The target is a putative PIN family toxin component of a toxin-antitoxin system from Clostridia.

Target sequence: MIVIADTNVFIDAIFHNDKDCMEILKREHKKELSFVMSNEMSEELLKTVFLHAIFLGCKLQDFQQPFSKIARALRRTIPFEPSVKLYICKDPCDNMFLECAVDYNVEYIISSDKDLLEISGKIKTKNKQNINILSPYDFINKHNLLKLKQRFR

Starting minibinder: MLNYKVNFRGRKISSGENPYEIKSKGAKLPKDGKPLELILNLDKSKLTEEQRKRVDEYLELIEKEGSKDLIIKVVDEEEFEKLLNQ

The two are predicted to dock like this:
């Protein structure tokens, strides 16, 4: 399943022990999910991880393992540069997630950002599918149920 | 102590009324076996001594661990502008 994850999903998994965000990263590592990312999204992610480690005061040993996991996850992502421009979000920098979802036909954005969550179901992909923006909790609960239904055997 | 807020995507650092915007320039996601490269205009003179030490330790760790996956460079504003004009 191909999804878009907001930067906060990674930050909450790495620095805040959010169990739903950690499960999302685990499913990507197991190849049950695949992230699509633009250069702008990957640049923001790396910058955010580095700055959070500096300003939260992470000890050196606590930075090494999460950083290696992020670098490897970025190498596994599906690279994509959207050609569409959107001007929907209050924070103009958040438009990049929607642009990628629209242009790559991604139906799910995972985010805890209330401004993004409010846009859920209001925008469609190029192939006219609704874009669902779900919290990490809601995404995991939804796809636990679907995963159980697929395990008939 | 610093009453700073990291803007939730690392786009700004704020301590009080004067937010400091951290700019970056990245390479494309790695499609040719080269590491990801990130250049940050993080002005070390605006950091505490402990934060500066932490920056230096993190950069050494990334380089030492043979970051075949990633290179991070921290530069001042003058060097950052030079690199943009490359």
């Amino acid at each position: 399943m191909i999804v878009i994850a907001d930067t906060n999903v990674f930050i909450d998994a790495i620095f805040h022990n959010d169990k739903d965000c950690m499960e999302i990263l685990k499913r990507e590592h197991k190849k049950e999910l695949s992230f699509v990312m633009s250069n702008e999204m990957s640049e923001e992610l790396l910058k955010t991880v580095f700055l959070h480690a500096i300003f939260l005061g992470c000890k050196l040993q606590d930075f090494q393992q999460p950083f290696s996991k992020i670098a490897r996850a970025l190498r596994r992502t599906i690279p994509f540069e959207p050609s569409v421009k959107l001007y929907i979000c209050k924070d103009p920098c958040d438009n990049m997630f929607l642009e990628c979802a629209v242009d790559y036909n991604v139906e799910y954005i995972i985010s805890s950002d209330k401004d993004l969550l409010e846009i859920s179901g209001k925008i469609k992909t190029k192939n006219k599918q609704n874009i669902n923006i779900l919290s990490p909790y809601d995404f995991i609960n939804k796809h636990n149920l679907l995963k159980l239904k697929q395990r008939f055997r | 102590m610093l009453n700073y807020k990291v803007n939730f995507r690392g786009r700004k650092i704020s301590s009080g009324e004067n937010p400091y915007e951290i700019k970056s320039k990245g390479a494309k996601l790695p499609k040719d076996g080269k590491p990801l490269e990130l250049i940050l205009n993080l002005d070390k003179s605006k950091l505490t001594e402990e934060q500066r030490k932490r920056v230096d330790e993190y950069l050494e760790l990334i380089e030492k661990e043979g970051s075949k996956d990633l290179i991070i460079k921290v530069v001042d504003e003058e060097e950052f502008e030079k690199l943009l004009n490359q």

All structures and binding outcomes here are computed predictions, not laboratory observations.

## Round 1

The binder changes I to V at position 22 and L to Y at position 61. I22 touches the target's K47 and L51, and L61 meets its L60 and Q64. Given this pair, the model expects improved binding, and it becomes the working design. V22 keeps a backbone hydrogen bond to target K47, while Y61 also reaches target F63. The larger ring may help, though neither change is tested alone.

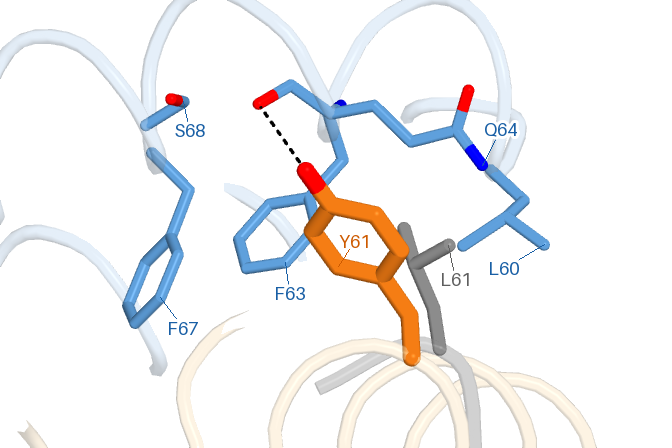
L to Y at position 61, with the old side chain gray, the new one orange, and target residues including L60, F63 and Q64 blue. In every panel, a dashed line is a polar contact in that particular model; a bond that most other predictions lack is treated as absent in the text.

## Round 2

Next come Y to E at position 58 and I to V at position 72. Both old residues touch target F50; Y58, on the binder's helix, also meets target A53, I54, L60 and F63 and hydrogen-bonds to the target backbone. This variant loses predicted affinity and is dropped. E58 retains only A53 and I54, and its charge probably suits this greasy patch poorly.

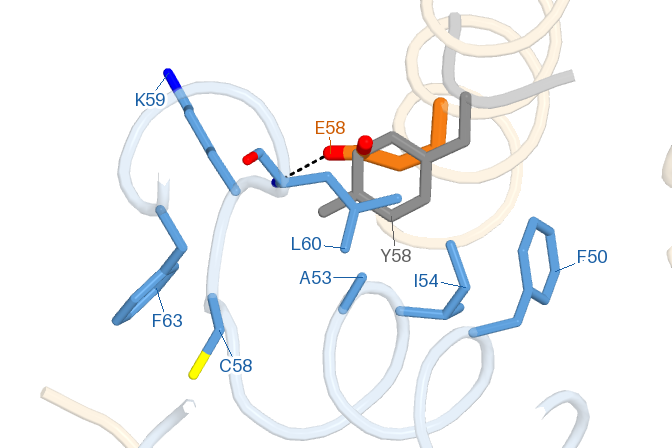
Y to E at position 58, near target F50, A53 and I54.

## Round 3

This round tries L to G at position 36, L to I at 42 and Q to Y at 51. The originals respectively graze target L74, touch L51, and rest against I54 and F55. The predicted verdict is strongly unfavorable. The binder shifts, G36 loses contact, I42 only brushes the target and Y51 keeps just F55, suggesting weaker nonpolar packing.

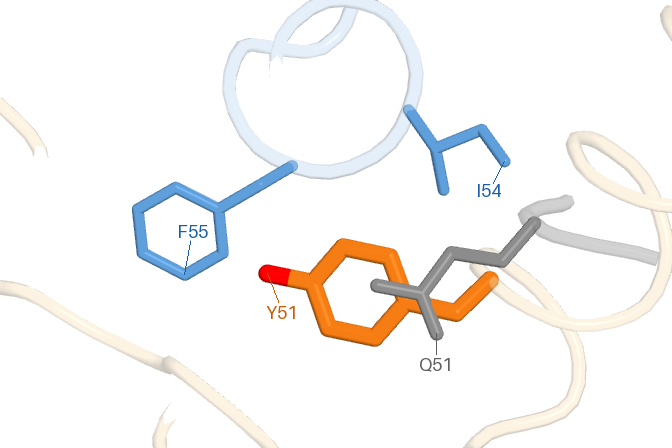
Q to Y at position 51, beside target I54 and F55.

## Round 4

The changes are K to R at position 5, Y to W at 58 and D to T at 69. K5 and D69 form salt bridges with target D91 and R75, and Y58 fills its patch. Here the trio lowers predicted binding. Both bridges vanish, and W58 still packs but lacks tyrosine's hydrogen bonds, so lost polar contacts are a plausible cause.

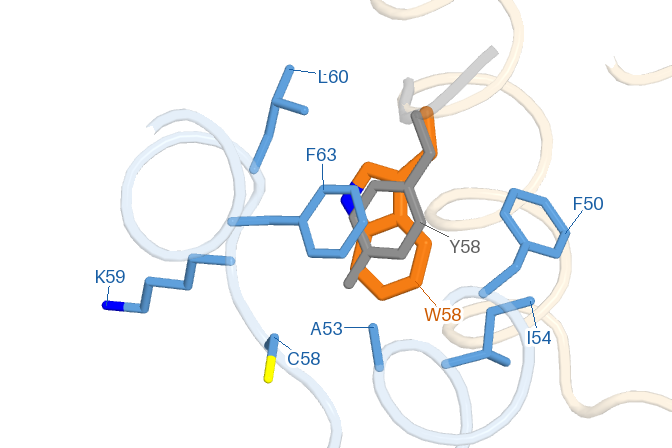
Y to W at position 58, near target A53, I54 and C58.

## Round 5

Two loop residues without steady target contacts change: R to Y at position 11 and G to I at 66. Grafting these onto the working design improves its modelled grip, and both stay. In a shifted pose, Y11 meets target L51 and I66 meets target F67 and S68, probably burying more nonpolar surface.

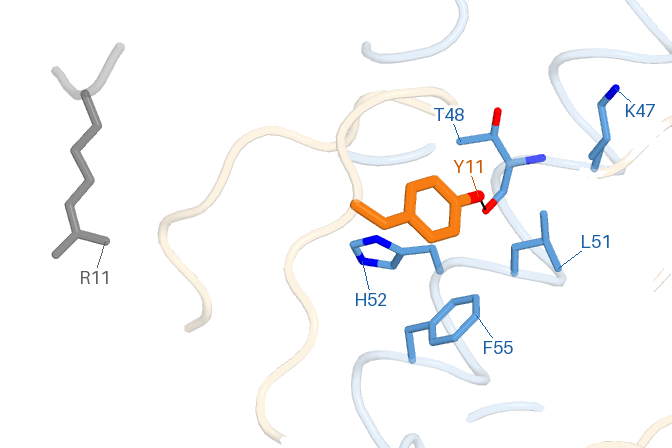
R to Y at position 11 near target L51, with the old binder overlaid on the new pose.

## Round 6

The binder takes P to G at position 19, P to I at 30 and L to I at 36. The originals respectively brush target F55, touch R75 and touch L74. Predicted affinity increases over the working design, and all three carry forward. G19 and I30 make no steady contact, but I36 spans target L74 and R75. The benefit may be partly indirect, as binder Y4 gains target F55 and binder R9 bridges to target E44.

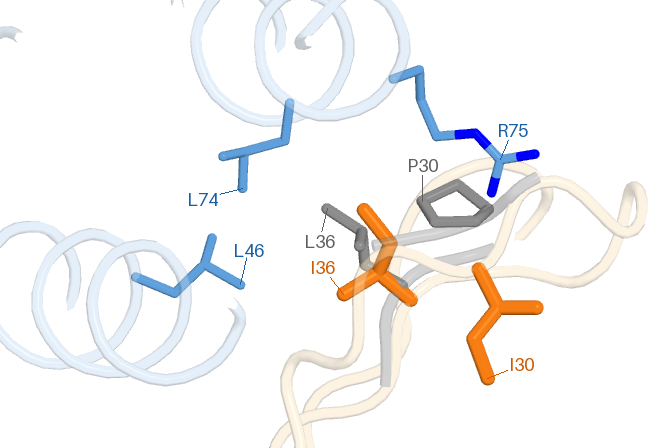
L to I at position 36 and P to I at 30, with target L74 and R75.

## Round 7

Now come Y to W at position 11, I to L at 13 and L to W at 59. Y11 by now only skims target K47, while I13 touches target F55 and L59 target F50. The model expects diminished binding. W11 gains broad contact and L13 keeps F55, but W59 leaves F50, a loss that may outweigh the gain.

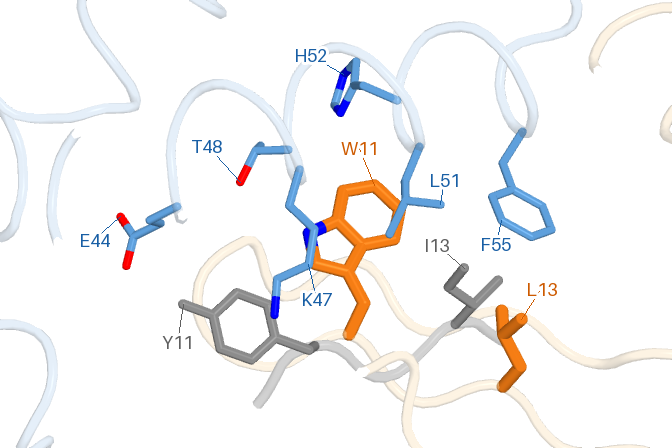
Y to W at position 11 and I to L at 13, near target L51, H52 and F55.

## Round 8

Two neighbors change, D to G at position 69 and L to F at 70. D69 lies against target R75, and L70 against target L46, F67 and A71. The variant loses much of its predicted affinity. G69 hardly reaches R75, and F70 trades F67 for target L74. A bulky ring beside a flexible glycine may unsettle this strand.

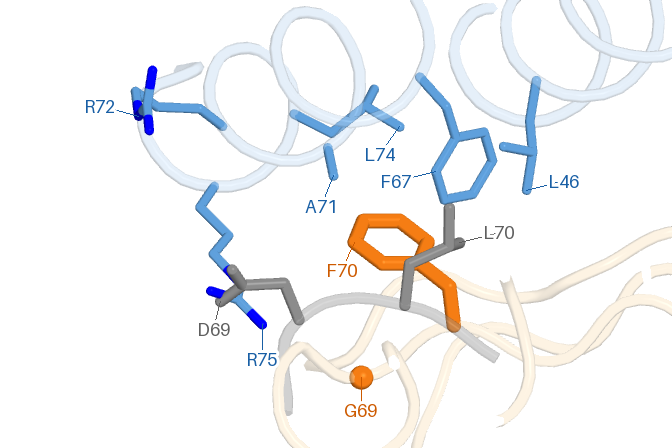
L to F at position 70 and D to G at 69, near target F67, L74 and R75.

## Round 9

This round pairs Y to S at position 4 with R to Y at 9. Y4 touches target F55 and L56, while R9 forms salt bridges with target D6, E44, D94 and D113. The computed verdict is strongly unfavorable. The pose moves and neither newcomer holds a contact. Uncharged tyrosine presumably cannot satisfy that acidic cluster.

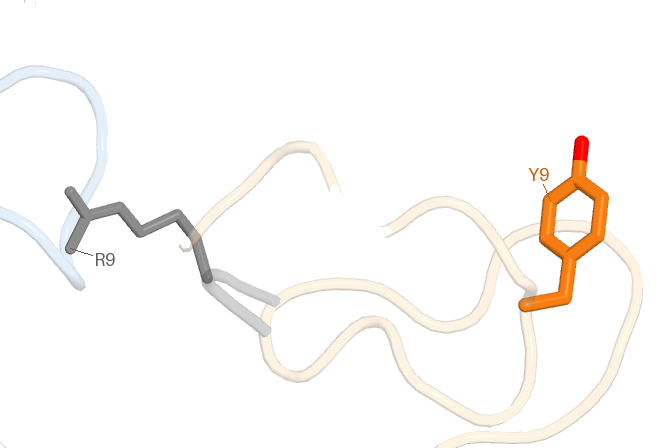
R to Y at position 9, with the old binder overlaid on the new pose and no target residue close enough to draw.

## Round 10

The changes are R to K at position 9, facing the acidic cluster, and I to A at 62, against target F50, F63 and F67. Here the pair sharply lowers predicted binding. Neither replacement keeps a steady contact. Alanine is probably too short, and lysine may miss arginine's ability to share hydrogen bonds among several acids.

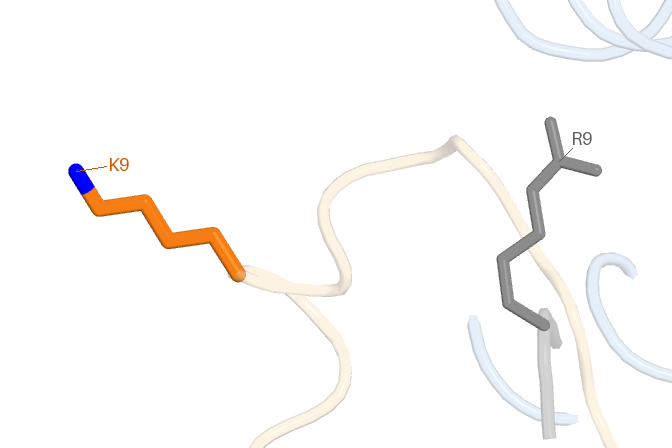
R to K at position 9, with the old binder overlaid on the new pose and no target residue within drawing range.

## Round 11

The helix takes Y to L at both positions 58 and 61. Both tyrosines touch target L60; Y58 hydrogen-bonds to target A53 and C58, and Y61 now to target Q64 and S68. Grafting in the leucines greatly loosens the modelled grip. Both still pack in a shifted pose, but those bonds disappear, suggesting that greasiness alone is insufficient.

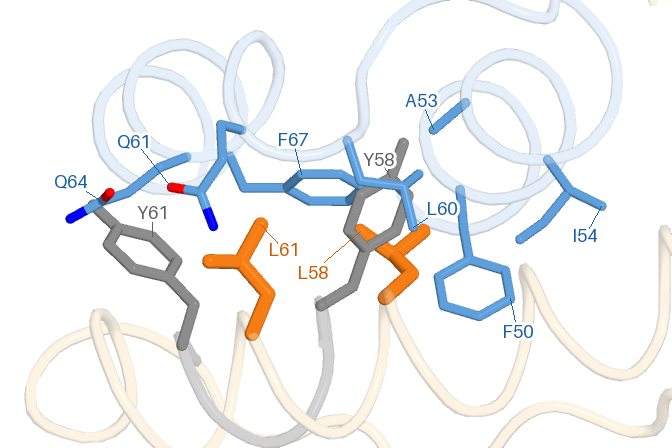
Y to L at positions 58 and 61, near target F50, L60 and Q64.

## Round 12

Y to S at position 4 returns, with I to F at 66. Y4 contacts target F55 and L56, and I66 target F67 and S68. Predicted affinity decreases relative to the working design. F66 adds target A71, which may not repay the contacts S4 loses. The milder drop than in round 9 hints that losing R9 matters there.

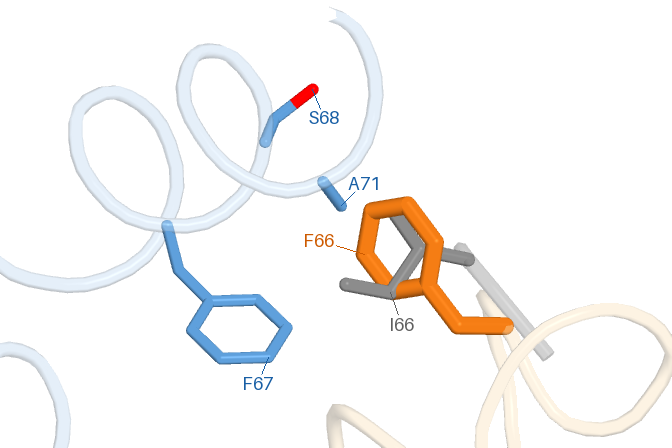
I to F at position 66, beside target F67, S68 and A71.

## Round 13

Next are Y to R at position 11, Y to L at 61 and I to G at 66. The originals respectively skim target K47, bond to Q64 and S68, and touch F67 and S68. The model expects greatly diminished binding. R11 and G66 lack steady contacts and L61 packs without hydrogen bonds, probably undoing earlier gains.

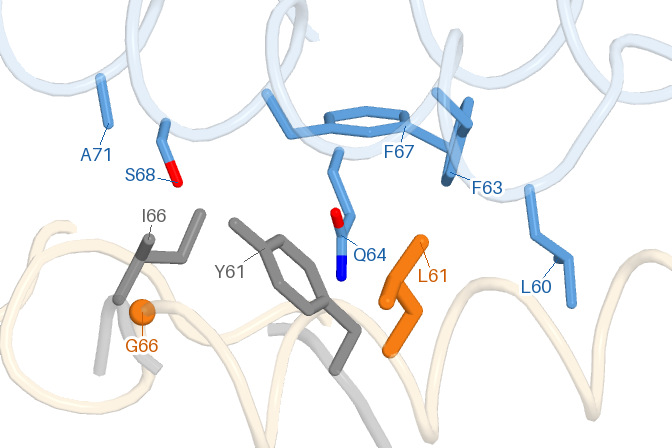
Y to L at position 61 and I to G at 66, near target Q64, F67 and S68.

## Round 14

The binder tries L to F at position 42, I to T at 66 and D to Y at 69. L42 touches target L51, I66 target F67 and S68, and D69 target R75. This variant loses predicted affinity heavily. T66 gives up S68, yet F42 and Y69 add target I54 and A71, so the contacts do not readily explain the drop.

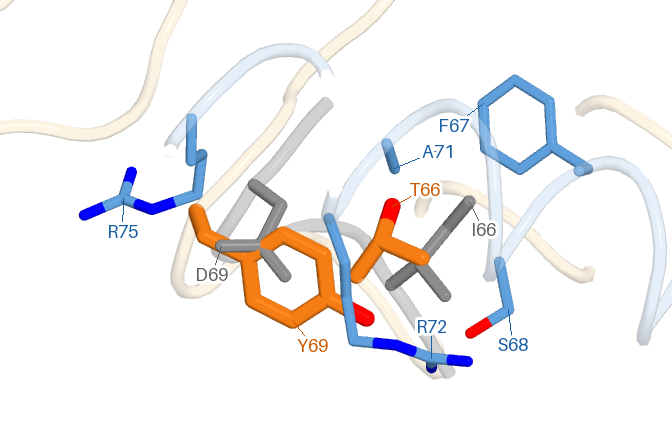
D to Y at position 69 and I to T at 66, near target F67, A71 and R75.

## Round 15

The change is L to M at both positions 40 and 42. L40 rests on target K47 and F50, and L42 on target L51. The predicted verdict is roughly neutral, and the leucines stay. The methionines preserve those contacts, with M42 adding F50, likely because they are similarly sized and nonpolar.

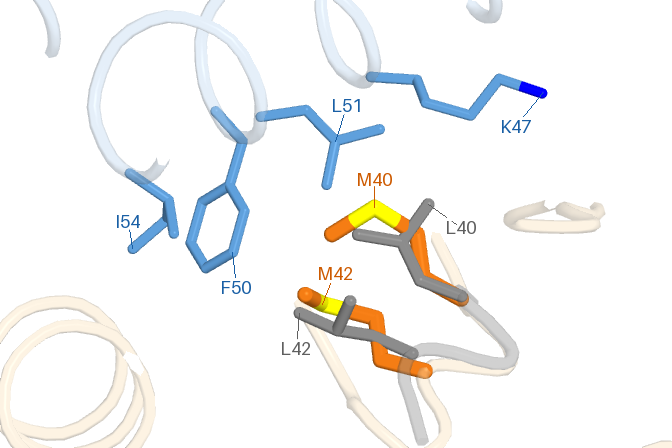
L to M at positions 40 and 42, beside target K47, F50 and L51.

## Round 16

This round combines Y to F at position 11, grazing target K47, with Y to A at 58, in the patch around target F50. Here the changes sharply lower computed binding. F11 settles against K47, but A58 reaches only target I54. Losing Y58's ring and hydrogen bonds is the likelier cause.

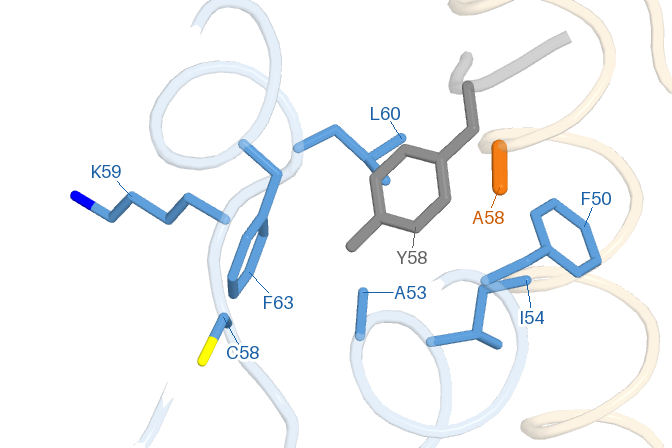
Y to A at position 58, near target F50, I54 and F63.

## Round 17

The changes are S to G at position 24 and K to P at 68. S24 hydrogen-bonds to target E43 and touches target K47, while K68 brushes target R75. Adding them greatly loosens the working design's modelled grip. Both contacts fade and the binder shifts, perhaps because glycine frees a strand while proline constrains a loop.

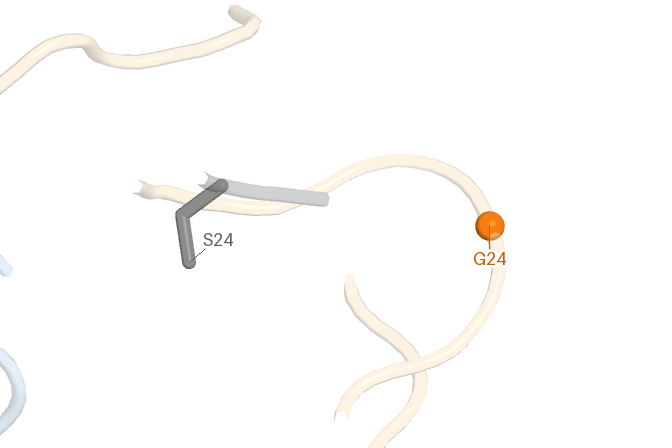
S to G at position 24, with the old binder overlaid on the new pose and no target residue near enough to show.

## Round 18

The binder takes R to H at position 9, G to V at 26 and L to V at 40. R9 engages the acidic cluster, G26 skims target N39 and E43, and L40 touches target K47 and F50. Predicted affinity decreases against the working design. H9 forms no salt bridges and V40 loses contact, which V26's new backbone bond to E43 apparently cannot offset.

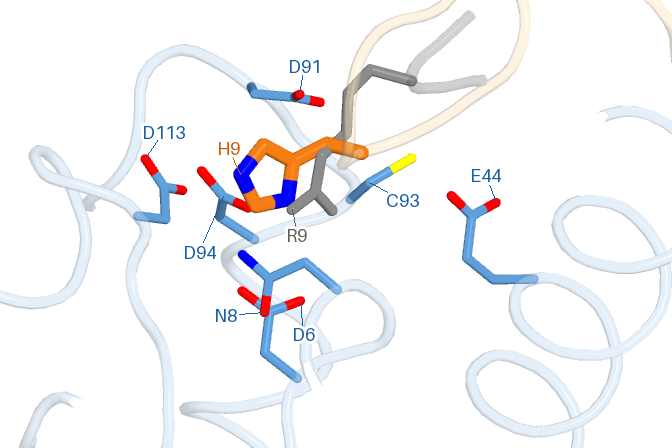
R to H at position 9, near target D6, E44, D94 and D113.

## The resulting design

The best design comes from round 6 and includes the changes from rounds 1 and 5. It is predicted to bind far better than the start, with a confidently modelled interface.

Final sequence: MLNYKVNFRGYKISSGENGYEVKSKGAKLIKDGKPIELILNLDKSKLTEEQRKRVDEYLEYIEKEISKDLIIKVVDEEEFEKLLNQ

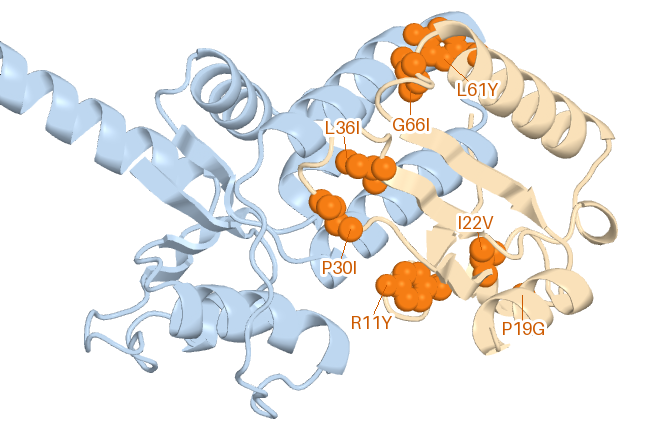
The final complex, with the target pale blue, the binder pale orange and changed side chains as orange spheres.

The predictions favor nonpolar coverage of the target's helices around F50, I54, F67 and L74, secured by hydrogen bonds. On the binder, that means tyrosines at 58 and 61, isoleucines at 36, 62 and 66, leucines at 59 and 70, and leucine or methionine at 40 and 42. They also favor R9 for the target's acidic cluster, Y4 against target F55 and S24 beside target E43.

Because changes always come in groups, each position's role is an inference. Still, the predictions argue against replacing R9 or Y58 even with similar residues, trimming packed side chains to alanine or glycine, and assuming that a bigger ring with more contacts will bind better.